Student: How can a two-helix binder cover exposed hydrophobic side chains that lie among acidic groups, an arginine and open backbone? That is the problem at this site on a head decoration protein from Alphaproteobacteria.

The target sequence is: MGIVFQEGRHAGEFLVSEGNGNIARETGTIKAGVGHLEAGAVLGQITADKTFVPVNPDATDGSQTAKAILFAGVNATTTAQRATLMVRLCEVNAEALVWPSGTTGAEIAAALAQLADHFIIAR

The starting binder is: DDDYERERRFRYNLQMLLRNADYNIEKIKEDAKNGASPEEIFKQIQKIIENFLAVLEEILEEA

The predicted pose of the binder on its target:
């Protein structure tokens, strides 16, 4: 997490609202080797092993489809990390989401529509 | 008290689900107006119904 010179991202800071109870969140596995991910990172899921990585619109392994948003930052540089993921029924601040470098506006719009399929609405 | 809180939680979650689903319904309506085929519209509706029921099931399990 950054301090004074960098914007720090606190757990769940992107959330506007969520379903009450154990509805919006699940625990998932962040793939080893993806590096440090911040709260608000938009994730896709690799079909073969069910691990989550930053959404990659150019992929064909399943991670091209946005499926989750990371609740709290993790460091998955060397080992896989269990993490809390927003997977359904919440509303999020679109400006607070984190995208891979180079993600285009069209790719962002598509990913937000994919999240909306599970009633995650960015505003 | 417990029944009251379960009912309140159920109402909140159901209202949120319905509110968030408005995005999907409006998208389907817009696509229909813009000439999407009946098959495409059916697929969109089917997906939303399936996902809606999945979330509703989670809501009922929490109730």
């Amino acid at each position: 997490m950054g301090i004074v010179f960098q914007e720090g991202r606190h757990a769940g800071e992107f959330l506007v609202s969520e379903g009450n109870g154990n509805i919006a969140r699940e625990t998932g596995t962040i793939k080893a080797g993806v590096g440090h991910l911040e709260a608000g990172a938009v994730l896709g899921q690799i079909t073969a092993d069910k691990t989550f990585v930053p959404v990659n619109p150019d992929a064909t392994d399943g991670s091209q489809t946005a499926k989750a948003i990371l609740f709290a930052g993790v460091n998955a540089t060397t080992t896989a990390q269990r993490a809390t993921l927003m997977v359904r029924l919440c509303e999020v601040n679109a400006e607070a989401l984190v995208w891979p470098s180079g993600t285009t506006g069209a790719e962002i719009a598509a990913a937000l529509a994919q999240l909306a399929d599970h009633f995650i609405i960015a505003r | 008290d417990d029944d009251y809180e379960r009912e309140r939680r159920f109402r909140y979650n159901l209202q949120m689900l319905l509110r968030n689903a408005d995005y999907n319904i409006e998208k389907i309506k817009e696509d229909a107006k813009n000439g999407a085929s009946p098959e495409e519209i059916f697929k969109q509706i089917q997906k939303i119904i399936e996902n809606f029921l999945a979330v509703l099931e989670e809501i009922l399990e929490e109730a």

Tutor: It has to match greasy and polar chemistry side by side. All structures and binding effects here are predictions, not measurements.

Student: The first step changes the binder's Arg19 to Leu and Asn20 to Asp, in helix 1. What happens?

Tutor: The pair is predicted to be very harmful. In the parent sequence, the best design so far, Arg19 forms a salt bridge with target Glu91, and Asn20 hydrogen-bonds to the backbone of target Cys90 and Phe119. The variant cannot be placed reliably, perhaps because it is more negative beside an acidic surface.

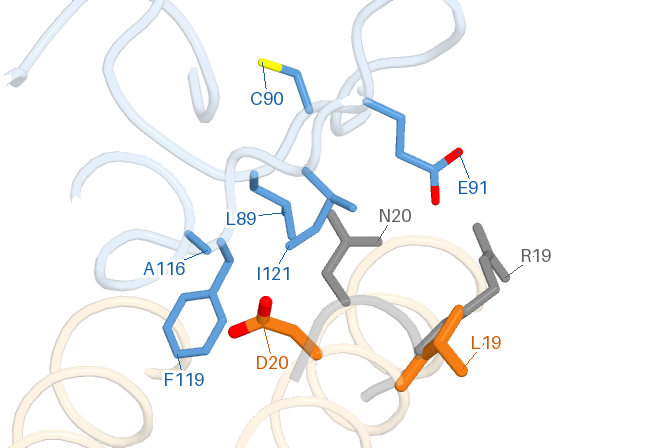
Arg19 to Leu and Asn20 to Asp are overlaid on the parent pose near target Cys90, Glu91 and Phe119, with old side chains gray, new ones orange and target residues blue. These views use one predicted model apiece and draw its polar contacts as dashes; the description keeps to bonds found in a majority of the models.

Student: What about Ile48 to Phe and Glu58 to Arg, in helix 2?

Tutor: This is computed to be favorable, and both mutations enter the parent sequence. Position 48 still rests on target Phe119. Glu58 sits near the like-charged target Glu26, whereas Arg58 pairs with it and bonds to the target's Asn22 backbone, despite approaching target Arg88. The charge reversal plausibly helps, though Phe48 may contribute.

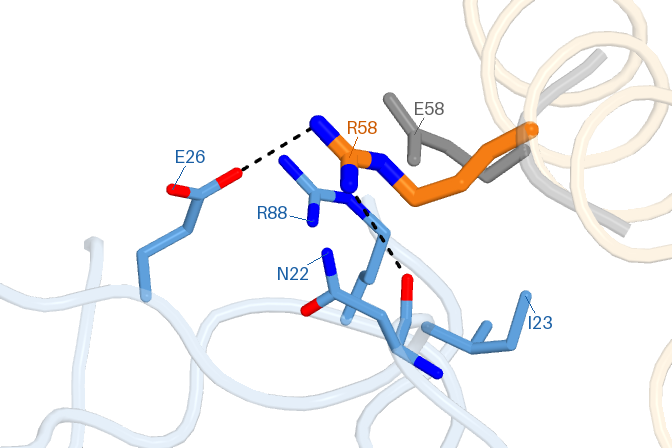
Glu58 to Arg is shown with target Asn22, Glu26 and Arg88.

Student: And Leu17 to Val, Asn51 to Tyr, Arg58 to Lys and Glu62 to Leu?

Tutor: Together they are computed to be strongly unfavorable. Val17 keeps its contacts, but the others give up the bridge to target Glu26 and backbone bonds to target Asp117 and Asn22. Binder Asn20 also loses both backbone bonds.

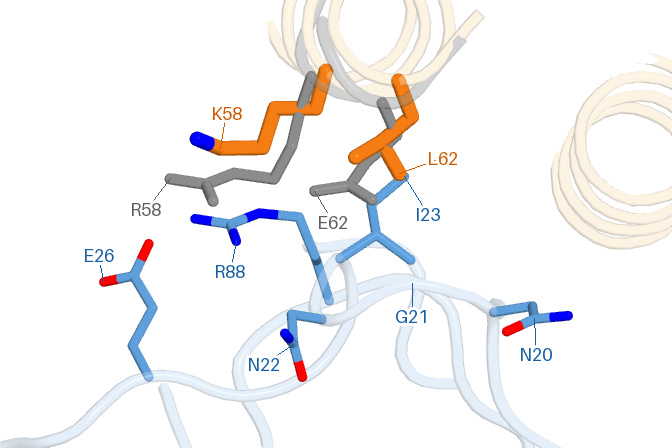
Arg58 to Lys and Glu62 to Leu appear beside target Gly21, Asn22 and Glu26.

Student: How do Met16 to Leu and Lys47 to Ile fare?

Tutor: They are predicted to be harmless, without gain, so neither is kept. Leu16 still lies against target Glu18 and Leu89, trading Ser17 and Cys90 for Glu91. Ile47 gives up a salt bridge to target Asp117, suggesting that this bridge is dispensable.

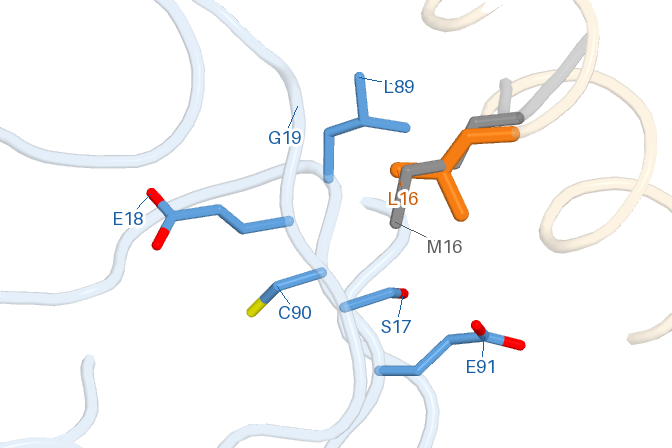
Met16 to Leu is shown among target Glu18, Leu89 and Glu91.

Student: What of Tyr12 to Gln, Tyr23 to Val, Arg58 to Lys and Glu62 to Asn?

Tutor: The set is computed to be neutral, and the parent sequence stays. Losing the tyrosines removes a backbone bond to target Glu18 and contact with target Ala116. However, Lys58 reaches target Glu26 this time, and Asn62 retains the bond to target Asn22.

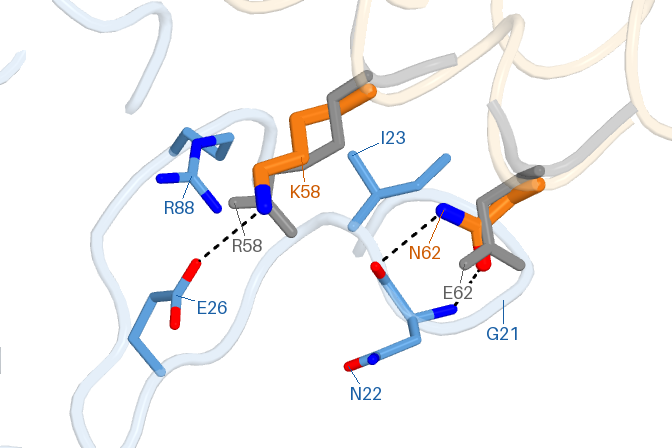
Arg58 to Lys and Glu62 to Asn appear with target Asn22, Glu26 and Arg88.

Student: Suppose Met16 to Leu and Lys47 to Ile return, with Lys27 to Arg and Val55 to Ile?

Tutor: That combination is predicted to be helpful, and all four carry forward. Lys27 has no steady partner, but Arg27 lies against target Ala113 and Ala116 and bridges to Asp117, replacing the bridge from binder Lys47. Ile55 meets target Arg88, Leu89 and Phe119, as valine does. Since the returning pair is neutral alone, the gain probably involves Arg27, Ile55 or both.

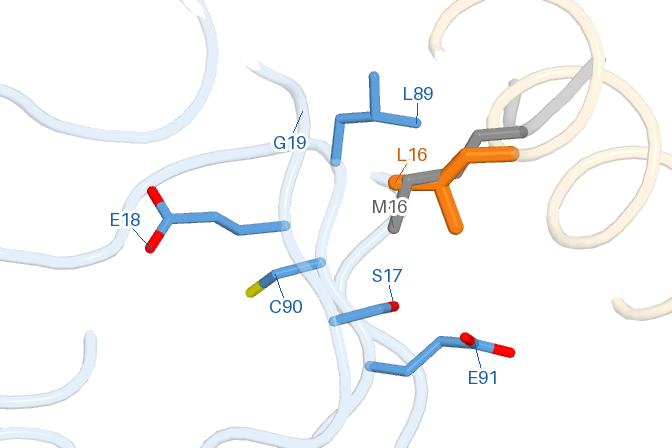
Met16 to Leu is drawn against target Glu18, Leu89 and Glu91.

Student: What follows from Phe48 to Gly and Arg58 to Asn?

Tutor: This step is computed to be unfavorable. Gly48 hardly reaches target Phe119, and Asn58 loses the bridge to target Glu26. Glycine may also loosen the helix.

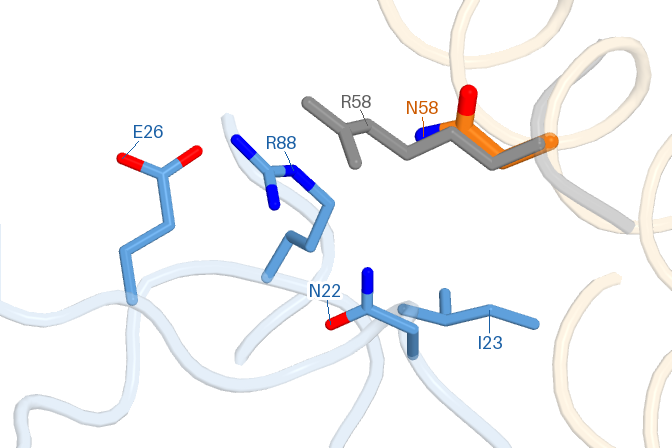
Arg58 to Asn is shown near target Glu26 and Arg88.

Student: And Leu16 to Glu, Arg19 to Asp, Arg27 to His and Ile59 to Tyr?

Tutor: They are predicted to be severely harmful, with no dependable pose. The arginines that pair with target Glu91 and Asp117 are gone, and the new acids would probably repel target Glu18 and Glu91.

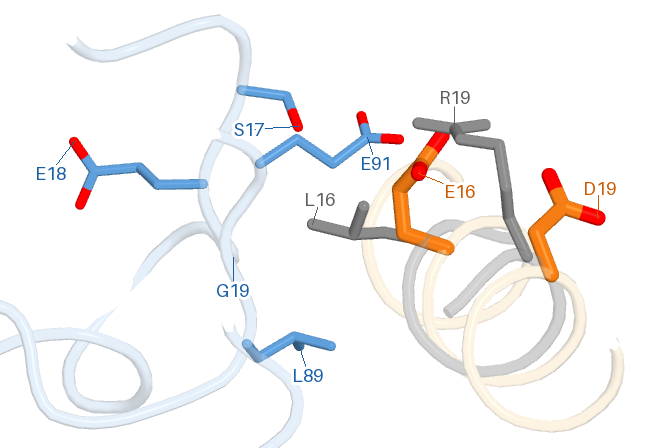
Leu16 to Glu and Arg19 to Asp are overlaid on the parent pose beside target Glu18 and Glu91.

Student: What about Arg19 to Lys with Asn20 to Ala?

Tutor: This pair is predicted to be harmless, though it is not adopted. Lys19 preserves the bridge to target Glu91. Ala20 loses both backbone bonds but still touches target Phe119 and Ile121, while binder Arg58 gains a bond to target Asn22. The asparagine's bonds therefore seem not to be essential.

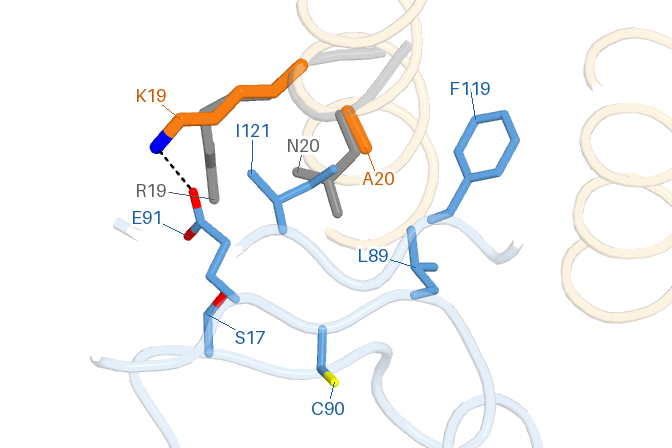
Arg19 to Lys and Asn20 to Ala appear with target Cys90, Glu91 and Phe119.

Student: How about Tyr12 to Ser, Leu16 to His, Asn20 to Ile and Asn24 to Trp?

Tutor: The result is computed to be very unfavorable. The new side chains find extra partners, but the backbone bonds from positions 12 and 20 disappear, and binder Arg27 loses all its contacts. Bulky Trp24, now against target Ala116 and Asp117, may displace it.

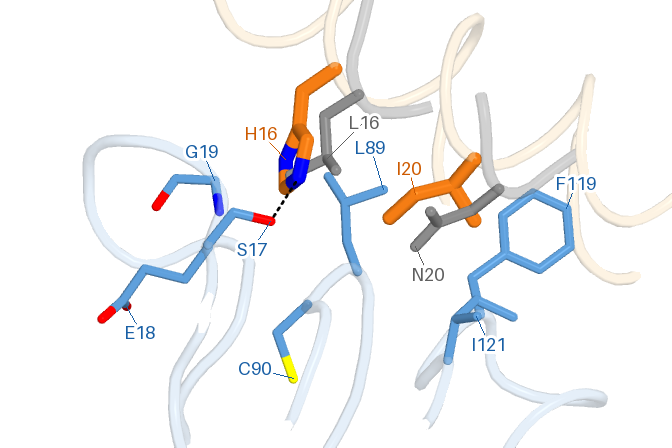
Leu16 to His and Asn20 to Ile are shown with target Ser17, Leu89 and Phe119.

Student: And Arg19 to Ile with Asn51 to Arg?

Tutor: These are predicted to be harmful. Arg51 keeps the backbone bond to target Asp117 and adds a hydrogen bond to His118. That apparently cannot offset the losses: position 19's bridge to target Glu91 and binder Asn20's bond to target Cys90.

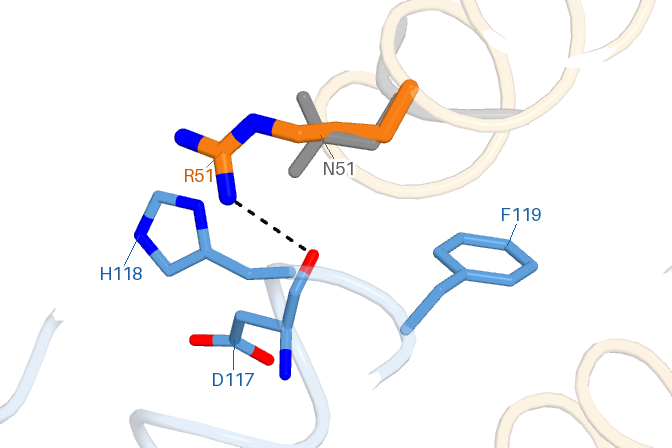
Asn51 to Arg appears beside target Asp117, His118 and Phe119.

Student: What do Ala21 to Thr and Arg27 to Leu do?

Tutor: Their effect is computed to be strongly unfavorable. Position 21 only grazes target Phe119 either way, while Leu27 loses the bridge to target Asp117 and most contact with that helix. This points toward Arg27, although threonine's poorer helix propensity could matter too.

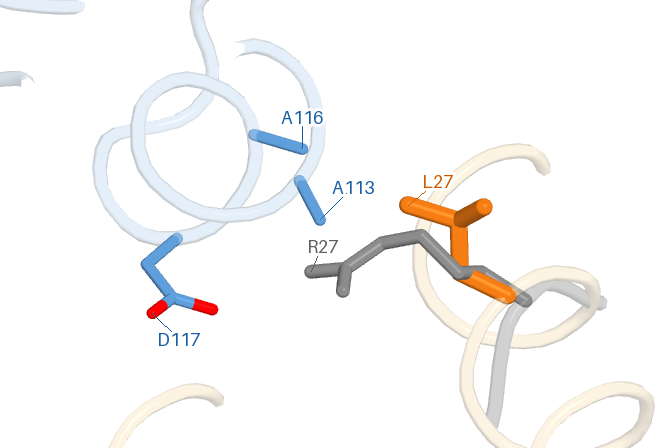
Arg27 to Leu is shown with target Ala113, Ala116 and Asp117.

Student: Then Tyr12 to His, Asn13 to Thr, Ile55 to Glu and Arg58 to Glu?

Tutor: This step is predicted to be very harmful. Positions 12 and 13 keep their backbone bonds. Glu55 gains a bridge to target Arg88 but leaves Leu89, and Glu58 cannot pair with target Glu26. The new bridge seems a poor exchange.

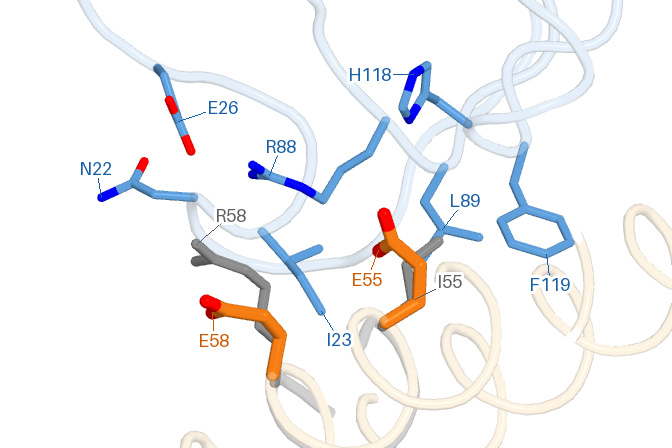
Ile55 to Glu and Arg58 to Glu appear near target Glu26, Arg88 and Leu89.

Student: What about Ala21 to Val and Asn51 to Asp?

Tutor: They are computed to be highly unfavorable. Val21 reaches target Phe119, but Asp51 swaps the backbone bond to target Asp117 for a bond to His118, and binder Asn20 loses both backbone bonds. Aspartate lacks asparagine's hydrogen-bond donor and brings charge near an acid, which may explain the cost.

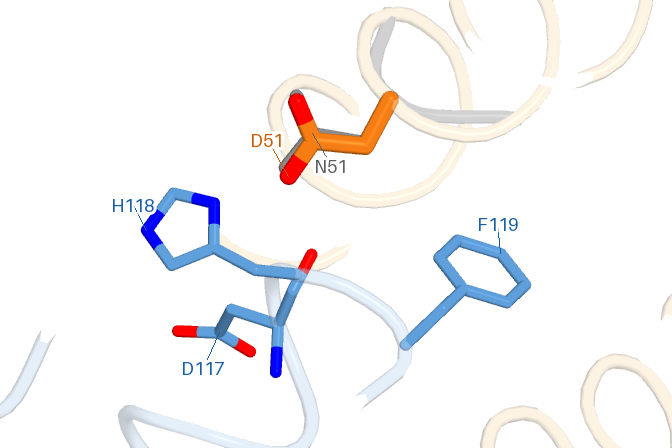
Asn51 to Asp is drawn with target Asp117, His118 and Phe119.

Student: And Asn20 to Tyr with Arg58 to Gly?

Tutor: The pair is predicted to be harmful. Tyr20 touches more of the target, exchanging its old backbone bonds for bonds to target Ser17 and Glu91. Gly58 abandons target Glu26 and Arg88, so the tyrosine's own effect is unclear.

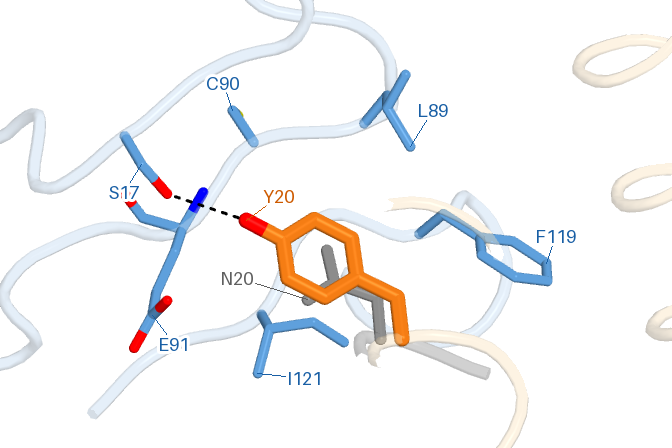
Asn20 to Tyr is shown among target Ser17, Glu91 and Phe119.

Student: How do Asn13 to Asp, Ala21 to Lys, Arg27 to Leu and Glu62 to Met fare?

Tutor: They are computed to be severely unfavorable, and the binder sits differently. Its backbone bond to target Asn20, bridge to target Asp117 and position 62's loop contacts vanish. With the pose altered, no single mutation can be blamed.

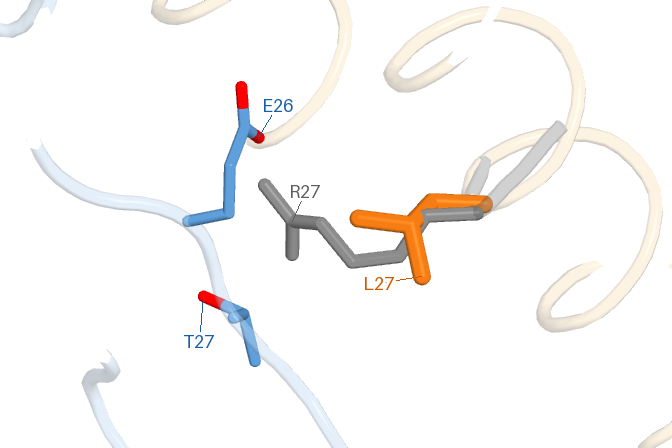
Arg27 to Leu appears near target Glu26 and Thr27, with the old binder overlaid on the new pose.

Student: What of Leu16 to Phe and Ile55 to Ala?

Tutor: This is predicted to be very harmful. Phe16 adds contact with target Ser17 and Cys90, while binder Asn20 loses its backbone bonds. Ala55 leaves target Arg88, and binder Asn51 slips off target Phe119. Adding bulk on one helix while removing it from the other may disturb the fit.

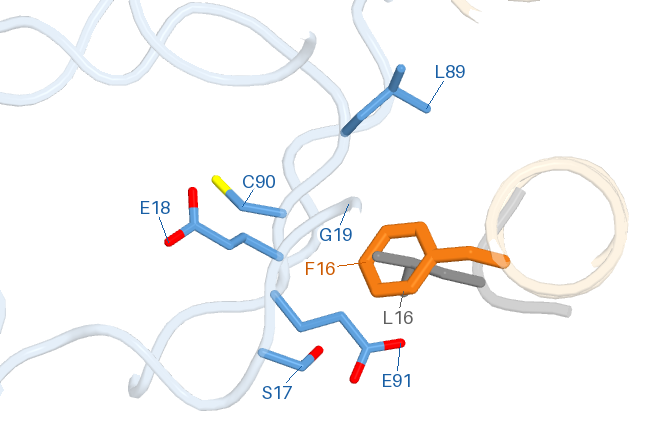
Leu16 to Phe is shown against target Ser17, Leu89 and Cys90.

Student: And Asn13 to Tyr, Arg19 to Tyr, Asn51 to Lys and Arg58 to Gln?

Tutor: The four are computed to be strongly unfavorable. All still touch the target, but bridges to its Glu91 and Glu26 and backbone bonds to its Asn20 and Asp117 are lost. New aromatic packing apparently does not compensate.

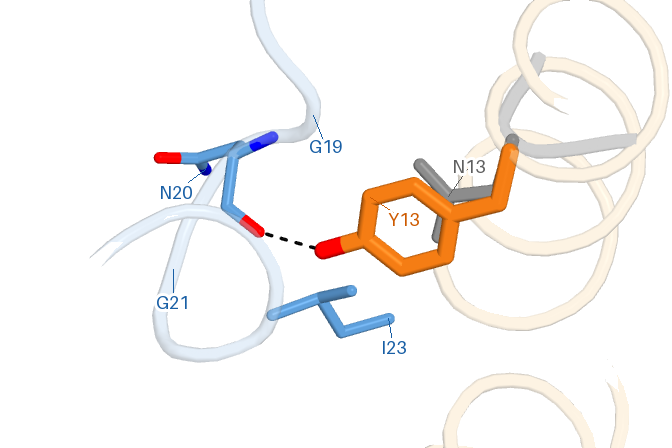
Asn13 to Tyr appears beside target Gly19, Asn20 and Ile23.

Student: Which design comes out best overall?

Tutor: The predictions favor the one carrying Met16 to Leu, Lys27 to Arg, Lys47 to Ile, Ile48 to Phe, Val55 to Ile and Glu58 to Arg. Its interface is confidently modelled.

Its sequence is: DDDYERERRFRYNLQLLLRNADYNIERIKEDAKNGASPEEIFKQIQIFIENFLAILERILEEA

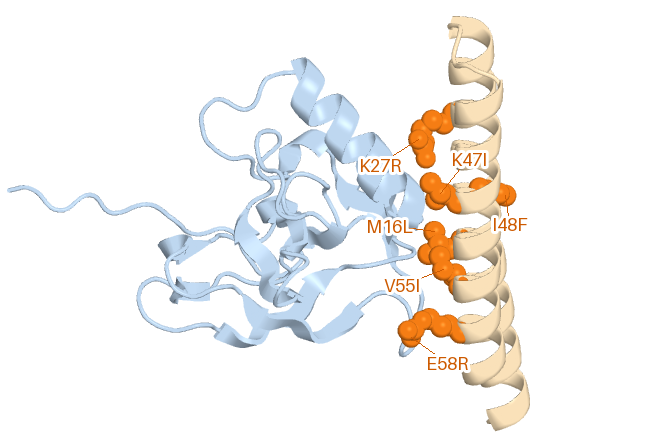
The whole complex shows the target in pale blue and the binder in pale orange, with side chains changed from the start as orange spheres.

Student: So what does this target want from a binder?

Tutor: The predictions favor a hydrophobic center, with binder Leu16, Leu17, Phe48, Phe52 and Ile55 covering target Leu89 and Phe119. Around it, they favor positive side chains facing the target's acids: Arg or Lys at 19 for Glu91, Arg at 27 for Asp117, and Arg, or possibly Lys, at 58 for Glu26. Binder asparagines at 13, 20, 24 and 51 bond to the target's backbone, though alanine appears tolerated at 20.

They disfavor designs with acids at binder positions 16, 19, 20, 51, 55 or 58, aromatic bulk at 16 or 24, shrunken side chains at 48 or 55, or no positive charge at 19, 27 or 58. Because the mutations come in groups, each single-position preference remains an inference.